Designing a minibinder against a bacterial PAS domain S-box protein

The target is a bacterial PAS domain S-box protein: MSADEIKSSENGKENTMEREELFSATFEQAAVGIAHMAPDGQWLRVNRKLCDIVGYSRDELIKLTFQDITFPADLETDLEYVRQMLADEIKTYSMEKRYIRKDKSIVWINLTVSLVRKHSGEPEYFISVVEDIMGHKQAEAALRETQRQLTLLIANLPGVVYRCRWKLGTHP

The minibinder starts as: DELIDFYEALAEAMEPVLARARRHVRRSRREEEEAEDDDDEERRAYRRLAAAARARLARFLDFYDEVMSVYEMLKSS

Modelled complex:
């Protein structure tokens, strides 16, 4: 086989294996949750990371809608974005919201959604990217506690006036 | 091709994720710079948060690159 034929054969086999491996890496093994969702909000396909974030198996999750797992106080904002997207007023949206896990605990996530349309212009499905941000929330809280403790310590020392610009709990 | 459309839409969904992660890196760098030099423990905490923000951005960029690689491969086939 010539070098060009070897490269073409390797590209064909690598393209097939790369598609399967990259699909696995880009969908199933991604470090973020990924979902296909019908226009009515039903989960059509979910990756492993999303299942791990919310504590449902794939079979359980596809029987639910995103509304079923969204913390009630966050739902109205999300539904308004969905309405705007279906009306073609926005192309994508992002928001922080809370999911309710199967065990009823709360997880903060960052949601980003895009809408795929058919050539006719009709909605076909949403793609959702879900990031677990509990670790970020916890790190921010730990830093605020450290700042509070340091502010209390500094307040008991003479001559620390220019350190008073440290702000308790006002910024991440 | 529905698969091509899927990866195109996924790439589009990742763009605001990346933008957010980049803003987070800029904010964390600014907070680290503003934390001044006189408390080693607090300064180290800000450095860890800034490093975490950069690592998060790097992971999202790697994922975005993988999505684009699949997208280009699908378009060429």

Nothing here is measured; all structures and effects on binding are a model's predictions.

1. We begin with R56H, in the binder's second helix, where Arg56 forms a salt bridge with target Glu131. Predicted binding is weaker, so the starting design remains the parent. Histidine makes a hydrogen bond to Glu131 instead, and binder Val17 loses target Val129. The lost charge or the rigid ring could be responsible.

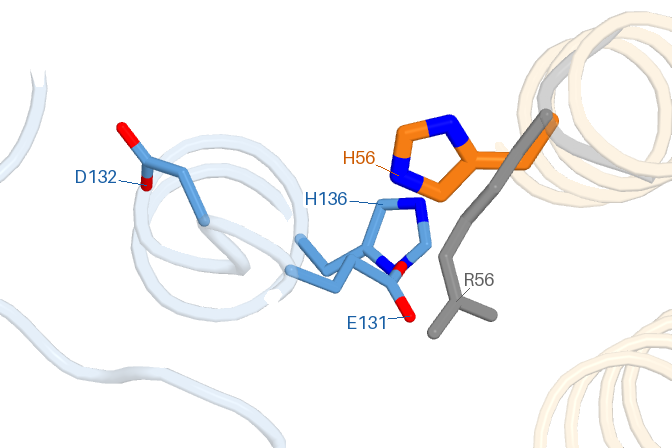
R56H beside target Glu131, Asp132 and His136, with the old side chain gray, the new one orange and target residues blue. The close-ups each come from a single predicted structure, whose polar contacts are dashed; the description keeps to bonds found in a majority of the models.

2. A9L enlarges a first-helix alanine that rests against target Ile127. This variant ranks lower. Leucine keeps Ile127 and reaches target Val116, but two hydrogen bonds disappear: binder Tyr7 to target Thr26, and binder Arg20 to target Asn110. The extra bulk may nudge the helix out of place.

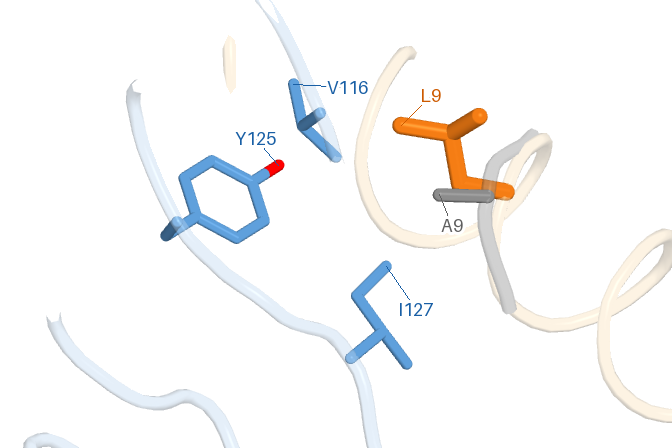
A9L with target Val116, Tyr125 and Ile127.

3. In a binder loop, D39W replaces an aspartate that only grazes target Leu150 and Trp166. The variant is far less likely to bind, by the model. It cannot be placed reliably on the target, so contacts offer no explanation. Perhaps the loop needs a small, polar residue to hold its shape.

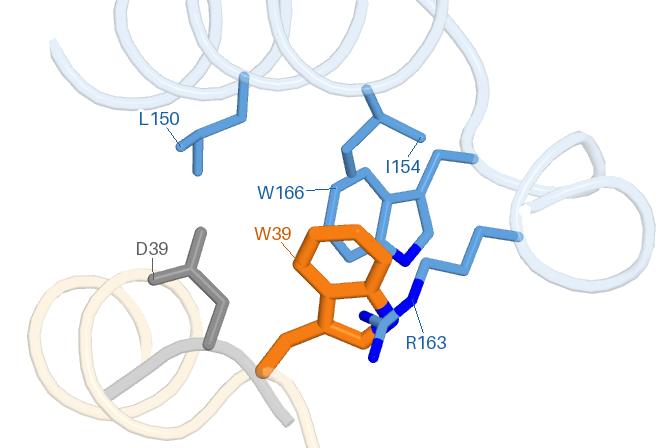
D39W overlaid on the parent's pose, near target Leu150, Ile154, Arg163 and Trp166.

4. With R56Q, we return to the arginine paired with target Glu131. Predicted binding is essentially unchanged, and we keep the parent. Glutamine hydrogen-bonds to Glu131, while binder Tyr7 loses its bond to target Thr26. A positive charge at position 56 therefore seems dispensable.

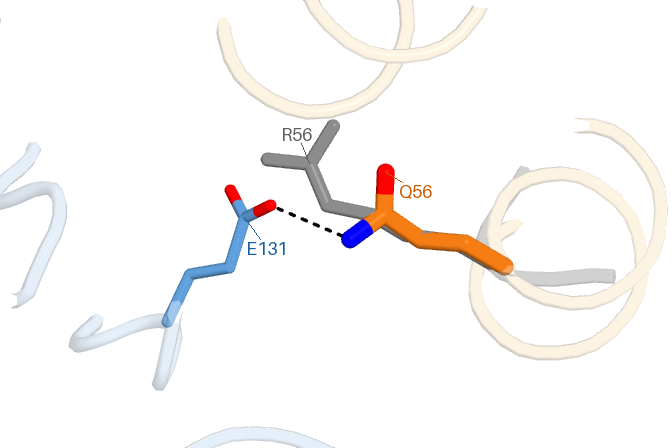
R56Q with target Glu131.

5. R56N puts a shorter amide in place of that same salt-bridging arginine. It ranks level with the parent and is not adopted. Asparagine only brushes target Glu131 and His136, and binder Tyr7 again loses its hydrogen bond. Since so little contact suffices, histidine's problem may have been its shape.

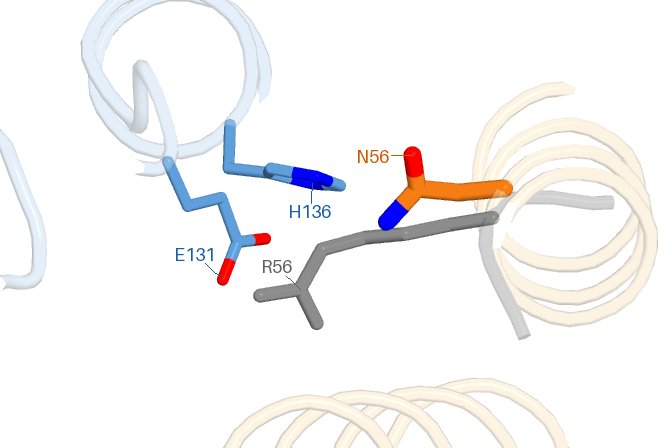
R56N with target Glu131 and His136.

6. Further along the second helix, V70M lengthens a side chain lying against target Leu22. The model sees little difference, so valine stays. Methionine meets the same leucine, and the bond from binder Tyr7 to target Thr26 drops out. Either hydrophobic residue apparently covers this spot.

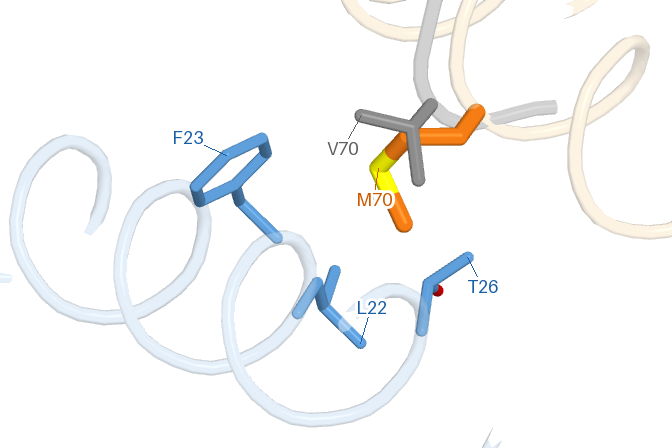
V70M with target Leu22, Phe23 and Thr26.

7. Now consider F6W, in the first helix, where Phe6 sits against target Phe27, His36 and Ile127. The variant is predicted to bind more tightly and becomes the parent. Tryptophan retains those partners, adds target Phe23, Thr26 and Tyr125, and hydrogen-bonds to His36. Its broader ring and NH group probably suit this largely aromatic patch. That seems to outweigh the loss of the Arg20 hydrogen bond to target Asn110 and of packing by binder Val17 and Phe63 against target Val129 and Ile34, respectively.

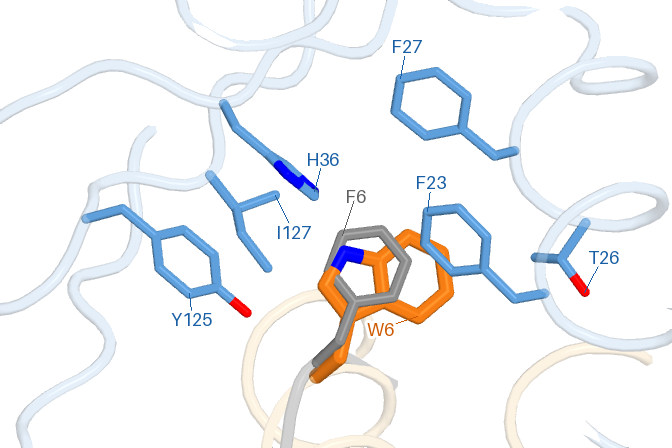
F6W among target Phe23, Thr26, Phe27, His36, Tyr125 and Ile127.

8. V17T alters a first-helix valine that now lies loosely beside target Asn110, Thr112, Val129 and Glu131. Predicted binding holds about steady, and the parent stays. Threonine hydrogen-bonds to Asn110 and Thr112, and some packing appears elsewhere, but binder Arg20 loses its salt bridge to Glu131 and its packing on Asn110, and binder Phe60 leaves Glu131. Gains and losses plausibly cancel.

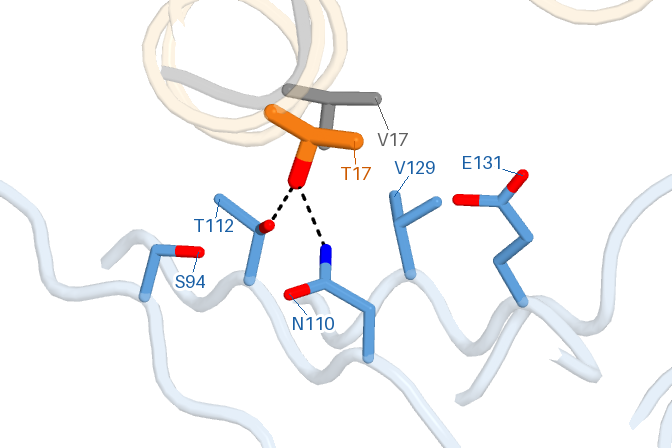
V17T with target Ser94, Asn110, Thr112, Val129 and Glu131.

9. Near the end of the second helix, L74V shortens a leucine in light contact with target Arg19 and Leu22. Predicted binding is much weaker, and no dependable bound structure emerges. Such slight contacts hardly explain this; valine's lower preference for helices may contribute.

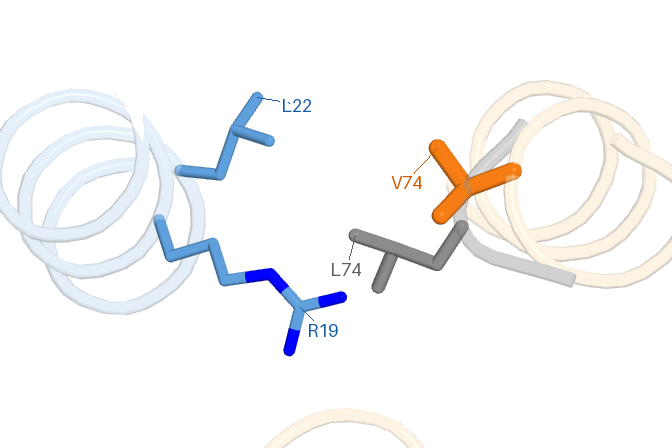
L74V overlaid on the parent's pose, near target Arg19 and Leu22.

10. R56F replaces an arginine that, in this parent, pairs with target Glu131 and both touches and hydrogen-bonds to target His136. The substitution is predicted to diminish binding. Phenylalanine merely leans on Glu131, which binder Phe60 gives up; binder Met14 loses target Val129, although binder Phe63 regains target Ile34. Both rings tried here rank lower while both amides are tolerated, suggesting that rigid rings fit poorly.

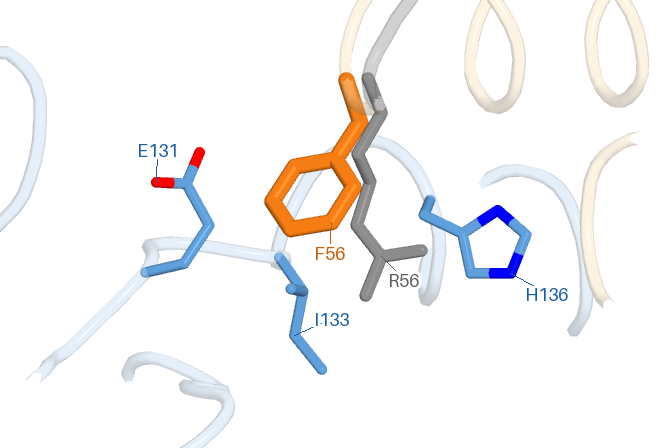
R56F with target Glu131, Ile133 and His136.

11. Y46F removes the hydroxyl from a second-helix tyrosine that rests on target Leu143 and hydrogen-bonds to target Gln147. The variant ranks far lower. The ring still meets Leu143, but the hydrogen bond is gone and the binder shifts, separating its Ala9 from target Ile127 and breaking its Arg20 salt bridge to target Glu131. The hydroxyl likely helps position the binder.

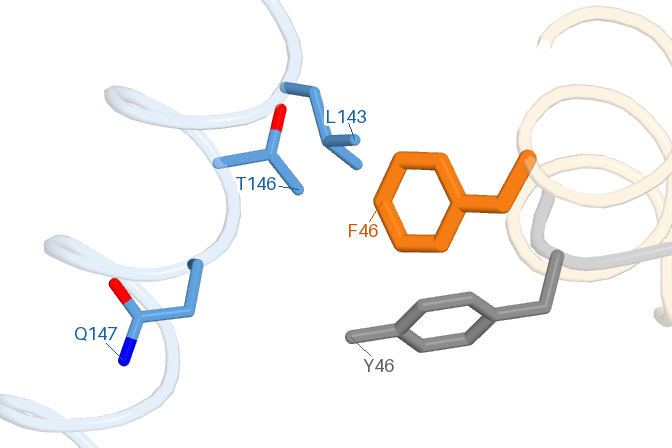
Y46F with target Leu143, Thr146 and Gln147.

12. Back in the first helix, H24R changes a histidine that lies against target His136. Predicted binding is much stronger, and this variant, which also carries F6W, becomes the parent. Arginine still touches His136, but the binder resettles. Its Leu10, Ala13 and Glu42 gain target Val129, Thr92 and Leu150, respectively, while its Trp6 loses packing with target Phe27 and His36, and its Ala9 with target Ile127. A long, positive side chain may suit the nearby target Glu96 and Glu140, though Arg24 shows no salt bridge and the benefit could lie in the shift.

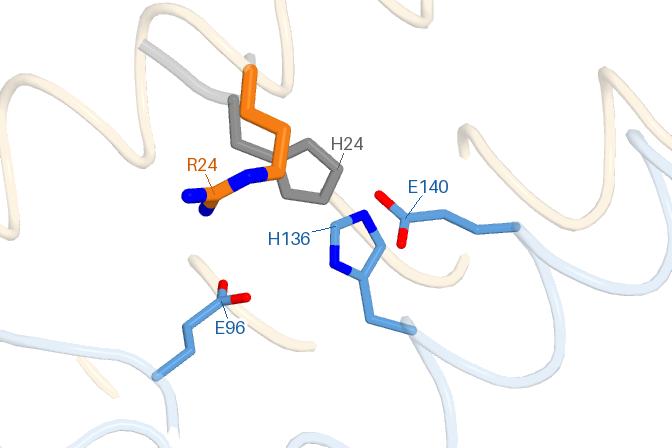
H24R with target Glu96, His136 and Glu140.

13. At the binder's C-terminus, S77Q replaces a serine with no consistent target partner. The variant ranks about the same and is left behind. Glutamine just skims target Asn15 and Arg19, probably too loosely to matter.

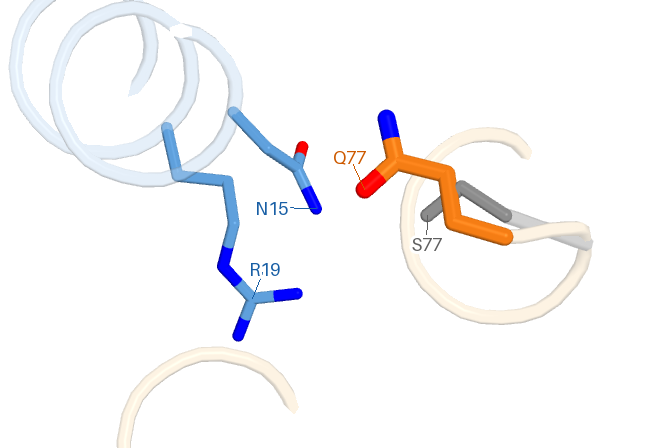
S77Q with target Asn15 and Arg19.

14. A45L adds bulk where the second helix meets target Leu143 through an alanine. The variant is predicted to bind far more weakly. The model finds no convincing placement, so we can only infer that leucine crowds a space suited to a methyl group.

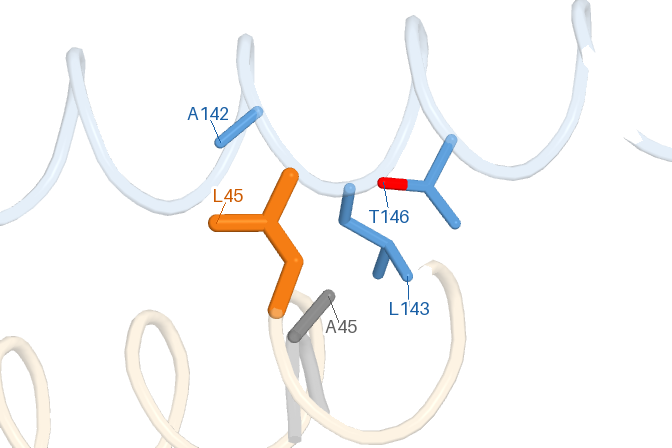
A45L overlaid on the parent's pose, near target Ala142, Leu143 and Thr146.

15. A52N changes another second-helix alanine, this one against target His136. By the model, binding becomes much less likely. Asparagine holds no stable target contact, and the contacts that binder Leu10, Ala13 and Glu42 gained with H24R vanish, even as binder Trp6 and Met14 recover earlier packing. A larger, polar residue that favors helices less may prevent a close approach.

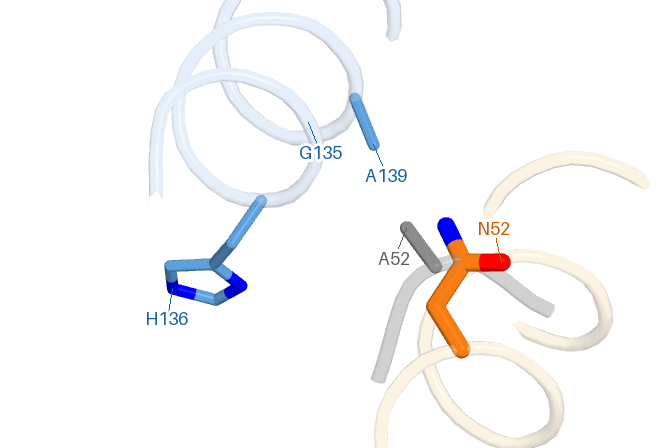
A52N with target Gly135, His136 and Ala139.

16. E42A trims a second-helix glutamate lying against target Leu150. The substitution is predicted to diminish binding sharply. Alanine scarcely reaches target Leu143 and Gln147, and the binder shifts. Its Trp6 and Pro16 gain packing, but its Leu10, Ala13 and Ala45 lose target Val129, Thr92 and Leu143, respectively. Glutamate's length may brace the parent's arrangement, though its charge could matter too.

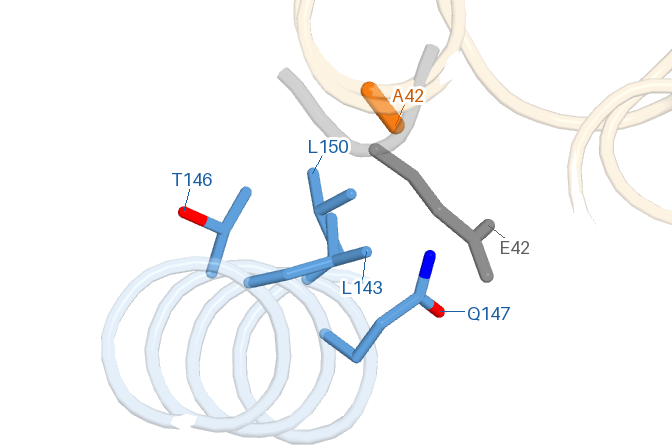
E42A with target Leu143, Thr146, Gln147 and Leu150.

The best design carries F6W and H24R, has a confidently modelled interface, and is predicted to bind far more tightly than the start: DELIDWYEALAEAMEPVLARARRRVRRSRREEEEAEDDDDEERRAYRRLAAAARARLARFLDFYDEVMSVYEMLKSS

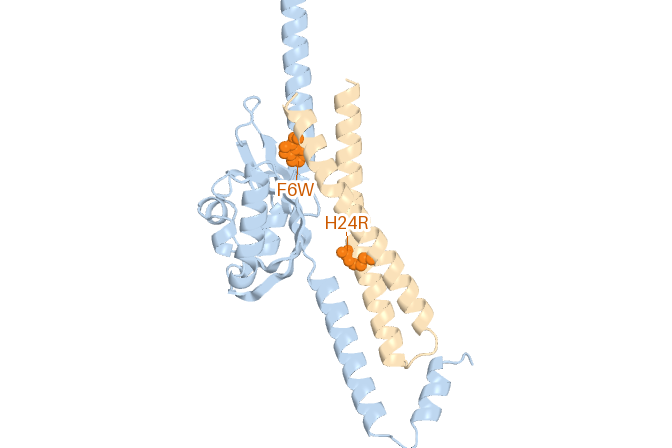
The final complex, with the target pale blue, the binder pale orange, and the F6W and H24R side chains as orange spheres.

So what does this target want? On the binder's first helix, the predictions favor tryptophan at 6, spanning the patch around target Phe23, Tyr125 and Ile127 and hydrogen-bonding to His36, and arginine at 24, beside target His136. On the second, they favor Tyr46 with its hydroxyl bonded to target Gln147, Glu42 reaching target Leu150, and small alanines at 45 and 52. Binder Phe63, never varied, covers target Ala30, Val32 and Ile34, while valine or methionine at 70 serves against target Leu22.

Binder position 56 accepted arginine or an amide where tested. The predictions disfavor rings there, along with leucine at 9 or 45, asparagine at 52, and trimming at 42 or 46. They also argue against tryptophan at 39 and valine at 74: even a residue that makes little contact with the target may not be free to change.